An arginine on a helical face of 50S ribosomal protein L29 from Thermoplasma marks the centre of this site, where loops from both chains of an antibody Fv meet it. All structures and outcomes here are computed rather than measured, so real binding may differ.

Target sequence: MVKIMNDKMKELVRLSSESSALDRDIIEKQLEIKKRIMRVSGLISLYRIKKGSDPPVELLKIRDRLFNEYMKK

Starting Fv: VH: EVQLVQSGAEVKKPGESLKISCQAFGYTFTSYLIEWIRQMPGQGLEWIGLIVPAFDLTNYNENFKGQATLSADKSSSTAYLQWSSLKASDTAMYFCARGGGIDPYDDDNDYWGQGTMVTVSS VL: DVVMTQTPLSLPVTPGEPASISCTSGQSLLDFLDDTYLHWYLQKPGQSPKLLIYKDSKRASGVPDRFSGSGSGTDFTLKISRVEAEDVGVYFCSQSSLTTRTFGQGTKLEIK

Computed backbone of the complex, before any changes:
């Protein structure tokens, strides 16, 4: 749900403002990666809505690469 | 360097159609979105819509659905804005802009074309 | 639609003094599923808008460090630490997403 994802983003912004400089860098990197995943997921969703099918594999590969990068932490 | 070059100014009569081109240079055309924005004389900016050339995927401002049509020719790295049945109130400067990349790691700076002035008068 | 409200709409400034422009979103930019960011543009007379600040606070290439952006969610600010004559023009805030892009009304900065 949009609100659940956005609530997580608001939490990360708050934690960034309350954390040490090192912890802040880690939290802000997490925020950036999640926003990148959200963007690609938005493109995939828009494609499905407008075309009525799954997008080309290269778009799905971009999402998978970002998710794998996020999980390597 | 990234550059968007738009077709020249046009003078039109009400009821005529419009086709503006926007040719991209200095980057991989299919890696980024193209957006279209207009600005009526002395006024603010209105978003018309976007196209994702890689997938021929369009999304429009609801106010302009049925009037504006966005397209792209990947072989010439050129995006097009078509506008049917122009009205005097469509007199504006029309801009194309490179939007965000399909890959979120791509450069996020946007770049705007020089604008195409369209004057609609009888 | 996401309404972007700028204040002030007119901003006369003495050269060398600071300036500040506020942009308020009617809906938190954190409430969107796709990446929704606040950008700032300067449109000098007779020119296309030029990106100043993107992703809320990042300066675009070639933009002097006297320009800074801050804020998140609903309230955003562009600051110019010392206004120079070349800074005159209309400043726009903008939110963008895959479904819509909206702009503030613009703030005309003038040297008084």
């Amino acid at each position: 749900m949009v609100k659940i994802m956005n609530d997580k983003m608001k939490e990360l912004v708050r934690l960034s403002s309350e954390s040490s400089a090192l912890d802040r860098d880690i939290i802000e990197k997490q925020l950036e990666i999640k926003k990148r995943i959200m963007r690609v997921s938005g493109l995939i969703s828009l494609y499905r809505i407008k075309k009525g099918s799954d997008p080309p594999v290269e778009l799905l590969k971009i999402r998978d690469r970002l998710f794998n990068e996020y999980m390597k932490k | 360097e990234v550059q968007l070059v738009q077709s020249g100014a046009e003078v039109k009569k009400p009821g005529e159609s419009l086709k503006i081109s926007c040719q991209a240079f200095g980057y991989t055309f299919t890696s980024y979105l193209i957006e279209w924005i207009r600005q009526m004389p002395g006024q603010g900016l209105e978003w018309i819509g976007l196209i994702v050339p890689a997938f021929d995927l369009t999304n429009y401002n609801e106010n302009f659905k049925g009037q504006a049509t966005l397209s792209a020719d990947k072989s010439s790295s050129t995006a097009y804005l078509q506008w049917s049945s122009l009205k005097a109130s469509d007199t504006a400067m029309y801009f194309c802009a490179r939007g965000g990349g399909i890959d979120p790691y791509d450069d996020d700076n946007d770049y705007w074309g020089q604008g195409t002035m369209v004057t609609v008068s009888s | 639609d996401v309404v972007m409200t700028q204040t002030p709409l007119s901003l006369p400034v003495t050269p060398g003094e600071p300036a500040s422009i506020s942009c308020t979103s009617g809906q938190s930019l954190l409430d969107f599923l796709d990446d929704t960011y606040l950008h700032w543009y300067l449109q000098k007379p007779g020119q296309s808008p030029k990106l100043l600040i993107y992703k809320d606070s990042k300066r675009a290439s070639g933009v002097p460090d006297r320009f800074s952006g801050s804020g998140s969610g609903t309230d955003f600010t562009l600051k110019i630490s010392r206004v120079e004559a070349e800074d005159v023009g209309v400043y726009f805030c903008s939110q963008s997403s895959l479904t819509t892009r909206t702009f503030g009304q613009g703030t005309k900065l003038e040297i008084k």

Numbering runs sequentially along each chain. Binder residues are labelled heavy or light, and all others belong to the target.

That arginine, Arg39, begins with a salt bridge to light Asp35 and hydrogen bonds to the backbone of heavy Gly100 and Gly101. Around it, CDR-H2 covers Leu46, Tyr47 and Leu59, CDR-H3 reaches Ile62 and Arg65, and CDR-L1 extends to the target's N-terminal helix. The starting Fv is the first working design.

## Mutant 1: light 30

With light Leu30→Val, predicted affinity falls. Leucine in this CDR-L1 position rests against Lys10, whereas the shorter valine finds no steady partner. The pose also shifts, separating heavy Leu57 from Lys51, heavy Pro104 from Leu66 and heavy Tyr105 from Glu69. These distant losses may matter more than the local one. Leucine stays.

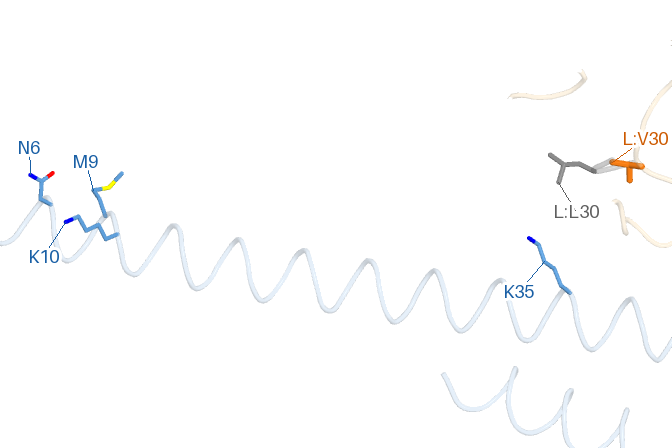
Light Leu30→Val near Asn6, Met9, Lys10 and Lys35, with the old side chain gray, the new one orange and target residues blue. In every panel, a dashed line is a polar contact in that particular model; the text follows the consensus of the predictions, so the two can differ.

## Mutant 2: light 98

Light Leu98→Val ranks higher. Valine keeps this CDR-L3 position against Gly42 and Leu43 and also touches Arg39. Glycine leaves a shallow patch on a helix, which a compact side chain may fit more closely.

Arg39 trades its hydrogen bonds with heavy Gly100 and Gly101 for one with the backbone of light Asp35, which now also touches Met38. Light Asp34 gains a salt bridge to Lys34, while light Leu30 leaves Lys10, so that contact appears dispensable. This becomes the working design.

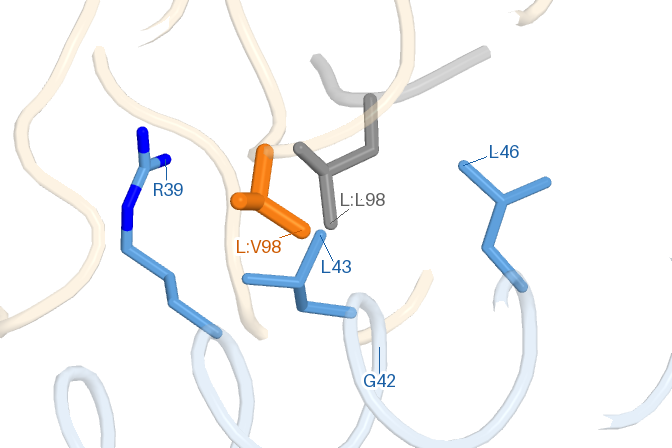
Light Leu98→Val beside Arg39, Gly42, Leu43 and Leu46.

## Mutant 3: heavy 105 and light 37

Together, heavy Tyr105→Asp and light Tyr37→Phe leave predicted binding about the same. In CDR-H3, aspartate replaces tyrosine's packing against Arg36 and Leu66, and its hydrogen bond to Glu69, with salt bridges to Arg36 and Arg65. In CDR-L1, phenylalanine still touches Lys35 but loses Arg39 and, lacking a hydroxyl, cannot hydrogen-bond to Glu32.

Elsewhere, heavy Asp107 pairs with Arg39 and heavy Ile102 leaves Leu43. Gains and losses may cancel, though the mutations cannot be judged separately. Neither is kept.

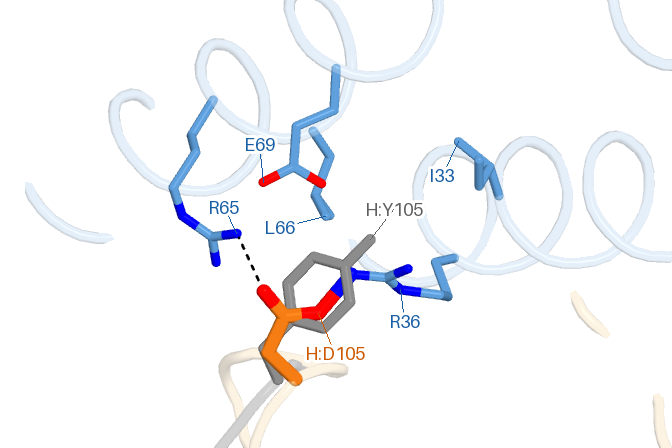
Heavy Tyr105→Asp with Arg36, Arg65, Leu66 and Glu69.

## Mutant 4: heavy 109

Heavy Asn109→Asp is predicted to bind worse. Neither side chain makes steady contact with the target from this CDR-H3 position. Heavy Gly101 regains Arg39, but light Asp35 loses Met38 and its backbone bond to Arg39, and light Tyr37 loses Glu32. Another negative charge in an aspartate-rich loop might disturb its neighbours, although no direct contact explains the result. Asparagine remains.

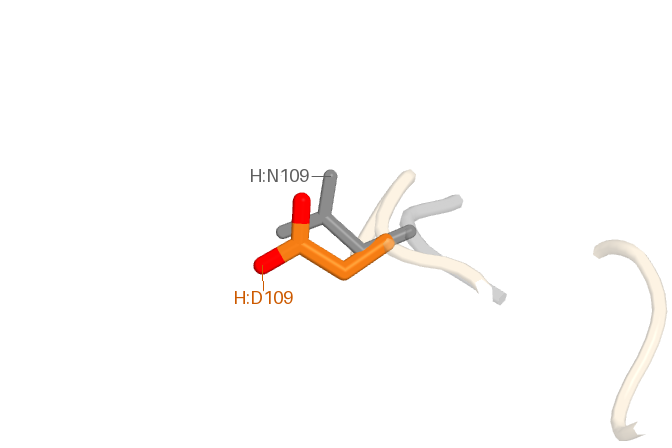
Heavy Asn109→Asp, with the old binder laid onto the new pose and no target residue close enough to draw.

## Mutant 5: heavy 57 and 102

Pairing heavy Leu57→Phe with heavy Ile102→Val makes predicted affinity fall sharply. In the working design, the CDR-H2 leucine nestles among Leu46, Tyr47, Lys50 and Lys51, and the CDR-H3 isoleucine touches Leu43. The mutant cannot be placed reliably, so its contacts are unknown. A rigid ring could crowd the first site, or valine could fall short at the second. Both mutations are dropped.

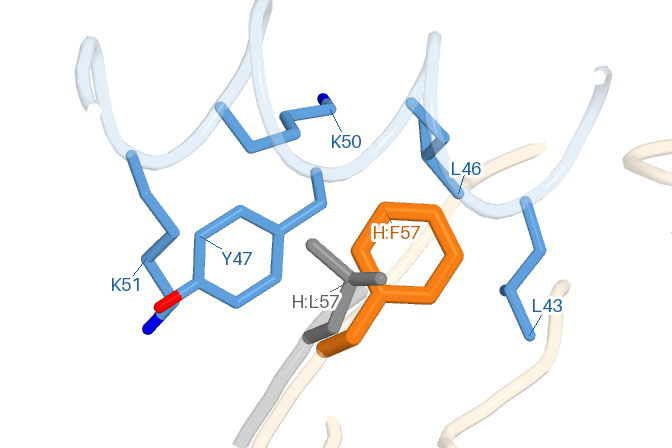
Heavy Leu57→Phe laid onto the earlier pose, among Leu46, Tyr47, Lys50 and Lys51.

## Mutant 6: light 34

Light Asp34→Met ranks about level with the working design. The CDR-L1 salt bridge to Lys34 disappears, and methionine forms no lasting contact. Light Phe32 gains Val2 and Met5, while heavy Asp108 approaches the like-charged Glu32. The bridge may be worth little, as is common where water competes for charges, or the new packing may offset its loss. Aspartate is retained.

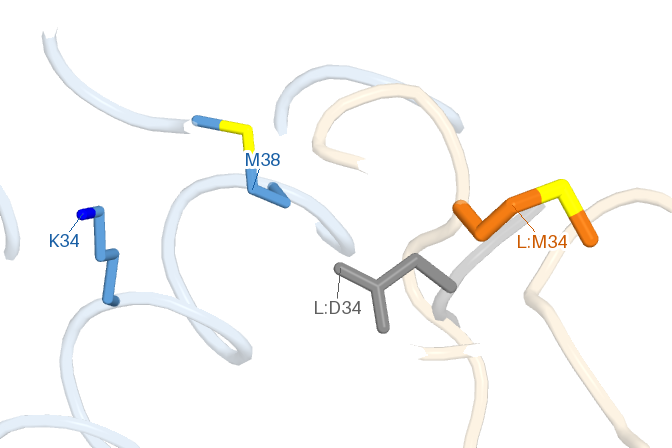
Light Asp34→Met near Lys34 and Met38.

## Mutant 7: light 98

Light Val98→Glu comes out far behind in the prediction. Valine lies against Arg39, Gly42 and Leu43, but with glutamate no dependable pose emerges. Although an arginine is close by, the patch itself is largely nonpolar, and stripping water from a carboxylate there is probably costly. Valine stays.

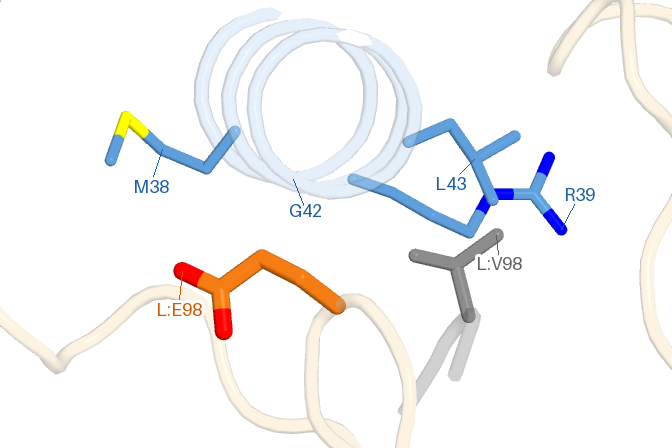
Light Val98→Glu with Met38, Arg39, Gly42 and Leu43.

## Mutant 8: heavy 57

On its own, heavy Leu57→Tyr is predicted to diminish binding greatly. The model settles on no convincing complex to replace the one where leucine meets Leu46, Tyr47, Lys50 and Lys51. A broad, rigid ring may not fit among them. That would also be consistent with mutant 5, without showing that its valine is harmless. Leucine is kept.

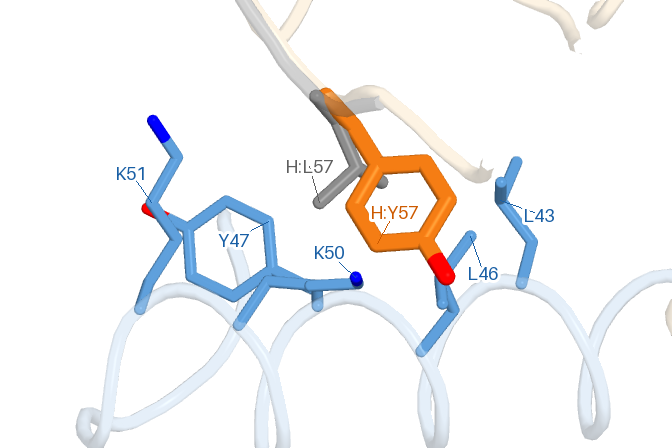
Heavy Leu57→Tyr laid onto the earlier pose, beside Leu46, Tyr47, Lys50 and Lys51.

## Mutant 9: heavy 105 and light 33

Combining heavy Tyr105→Ser and light Leu33→Trp is predicted to boost binding. Serine gives up tyrosine's contacts with Arg36, Leu66 and Glu69 and hydrogen-bonds to Arg65. In CDR-L1, where leucine only grazes Met38, tryptophan lies against Val2.

A small polar group may suit the arginine, and a large ring may cover more of the target's N-terminus, but either mutation could be responsible. The gain comes despite heavy Asp108 moving near Glu32. Both mutations enter the working design.

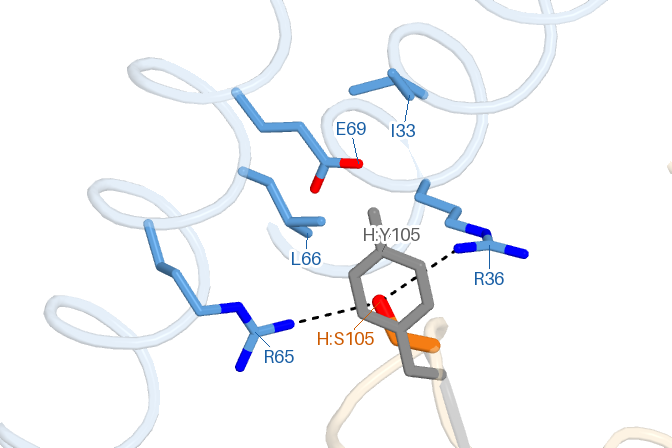
Heavy Tyr105→Ser with Arg36, Arg65, Leu66 and Glu69.

## Mutant 10: heavy 57 and light 37

The mutant carrying heavy Leu57→Lys and light Tyr37→Trp ranks far lower. It yields no trustworthy pose, so the explanation must come from the old contacts. Lysine would bring positive charge beside Lys50, where leucine packs along with Leu46 and Tyr47. Tryptophan would add bulk against Lys35 and Arg39 and remove the hydroxyl that can bond to Glu32. Either could be damaging, and neither is carried forward.

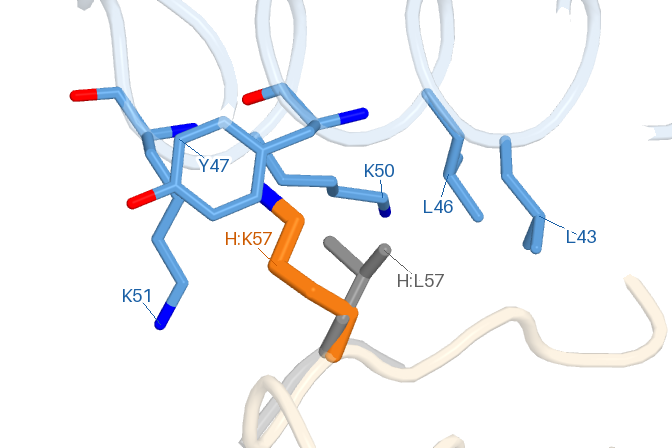
Heavy Leu57→Lys laid onto the earlier pose, near Leu46, Tyr47, Lys50 and Lys51.

## Mutant 11: heavy 57 and 105

Predicted affinity falls steeply with heavy Leu57→Gln plus heavy Ser105→Phe. Again the placement is too uncertain to read. Glutamine would put a polar amide against Leu46 and Tyr47, and phenylalanine cannot make serine's hydrogen bond to Arg65. Earlier designs accommodate tyrosine at heavy 105, which casts some suspicion on glutamine, but this pair does not isolate it. The working design stands.

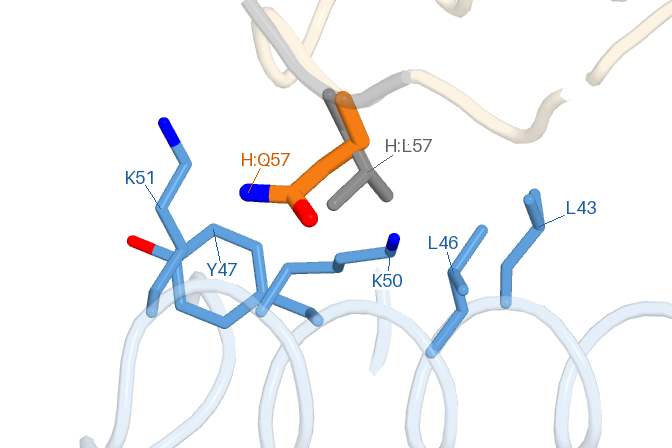
Heavy Leu57→Gln laid onto the earlier pose, with Leu46, Tyr47, Lys50 and Lys51.

## Mutant 12: heavy 104 and light 32

Heavy Pro104→Glu with light Phe32→Tyr comes out behind in the prediction. The CDR-H3 proline fits against Arg36, Val40 and Leu66, whereas glutamate merely brushes Arg36 and Arg39. The CDR-L1 phenylalanine touches Asn6, Met9 and Lys34, with a backbone hydrogen bond to the last, while tyrosine touches Leu31 instead.

Heavy Asp103 gains a salt bridge to Arg36, but the bonds from heavy Phe55 to Lys51 and heavy Ser105 to Arg65 vanish. Both mutations add polarity where nonpolar side chains were packed, so either may contribute. Neither is adopted.

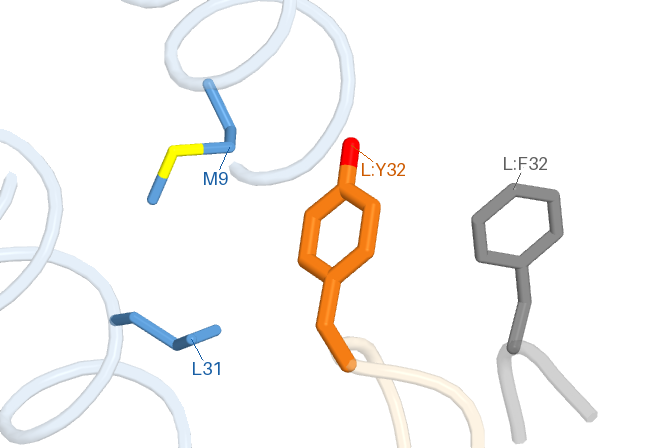
Light Phe32→Tyr near Met9 and Leu31, with the old binder laid onto the new pose.

## Mutant 13: heavy 57

Heavy Leu57→Met leaves predicted affinity essentially unchanged. Methionine keeps Leu46 and Tyr47 but lets go of Lys50, which now hydrogen-bonds to the backbone of heavy Thr58 and no longer sits near the like-charged heavy Lys65. Taken with the other mutants here, this suggests that the position wants a nonpolar side chain without a ring. With no clear gain, leucine remains.

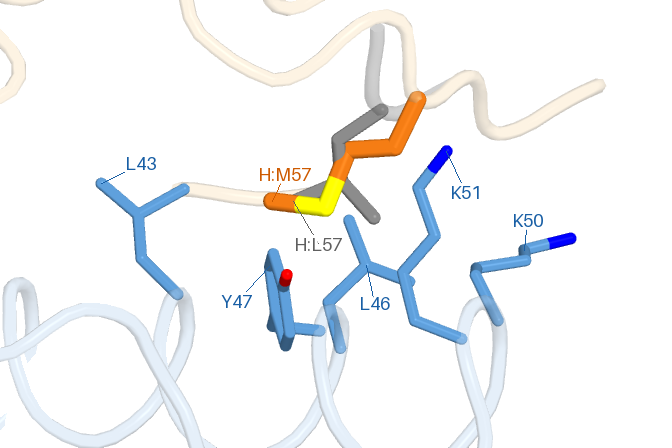
Heavy Leu57→Met among Leu46, Tyr47, Lys50 and Lys51.

## Mutant 14: heavy 55

Heavy Phe55→Asn is predicted to bind much worse. This CDR-H2 phenylalanine covers Tyr47, Pro56 and Leu59, while its backbone hydrogen-bonds to Lys51. With asparagine, the model finds no reliable arrangement. A small amide probably cannot replace the ring on such a hydrophobic patch. Phenylalanine stays.

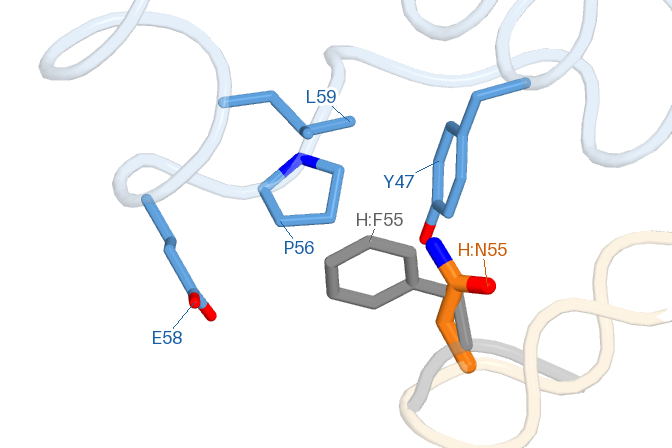
Heavy Phe55→Asn laid onto the earlier pose, beside Tyr47, Pro56, Glu58 and Leu59.

## Mutant 15: heavy 102

Heavy Ile102→Phe ranks far lower. Isoleucine touches Leu43, and the larger ring reaches Val40 and Ile62 as well, but the pose shifts. Backbone hydrogen bonds form from CDR-H3 to Arg36 and Arg39, while heavy Asp103 loses both Ile62 and its salt bridge to Arg65, and heavy Phe55 loses its bond to Lys51. The extra bulk seems to gain local packing by displacing its neighbours. Isoleucine is retained.

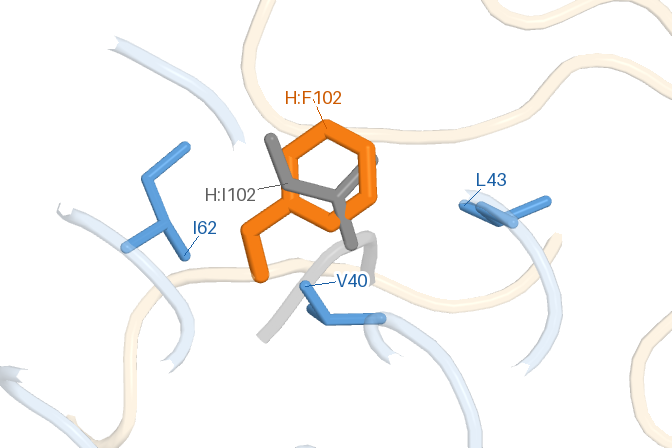
Heavy Ile102→Phe with Val40, Leu43 and Ile62, the old binder laid onto the new pose.

## What the target wants

The best design is mutant 9, which carries light Leu98→Val, light Leu33→Trp and heavy Tyr105→Ser. It is predicted to bind far better than the starting Fv, and its interface is modelled with moderate confidence.

Final Fv: VH: EVQLVQSGAEVKKPGESLKISCQAFGYTFTSYLIEWIRQMPGQGLEWIGLIVPAFDLTNYNENFKGQATLSADKSSSTAYLQWSSLKASDTAMYFCARGGGIDPSDDDNDYWGQGTMVTVSS VL: DVVMTQTPLSLPVTPGEPASISCTSGQSLLDFWDDTYLHWYLQKPGQSPKLLIYKDSKRASGVPDRFSGSGSGTDFTLKISRVEAEDVGVYFCSQSSVTTRTFGQGTKLEIK

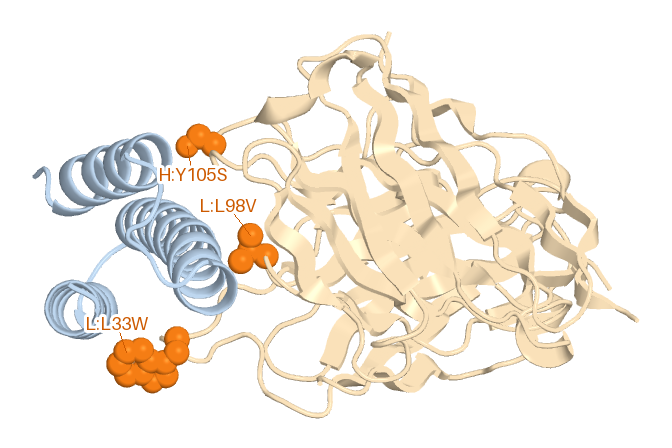
The final complex, with the target pale blue, the binder pale orange and side chains that differ from the start as orange spheres.

The predictions favor nonpolar side chains of the right size: phenylalanine at heavy 55 over Tyr47, Pro56 and Leu59, leucine or methionine at heavy 57 against Leu46 and Tyr47, isoleucine at heavy 102 on Leu43, and valine at light 98 over Gly42.

Polar contacts surround these, with light Asp35 holding Arg39, light Tyr37 bonding to Glu32 and heavy Asp103 pairing with Arg65. Heavy Ser105 and light Trp33 are favored as a pair, and the case for keeping heavy Pro104 and light Phe32 is likewise a joint one.

The predictions argue against aromatic rings at heavy 57 or 102, a small polar residue at heavy 55, negative charge at light 98 or heavy 109, and shortening light Leu30. Although the site is rich in lysine and arginine, added acidic residues bring no predicted gain in these mutants, and close nonpolar fit appears the better guide.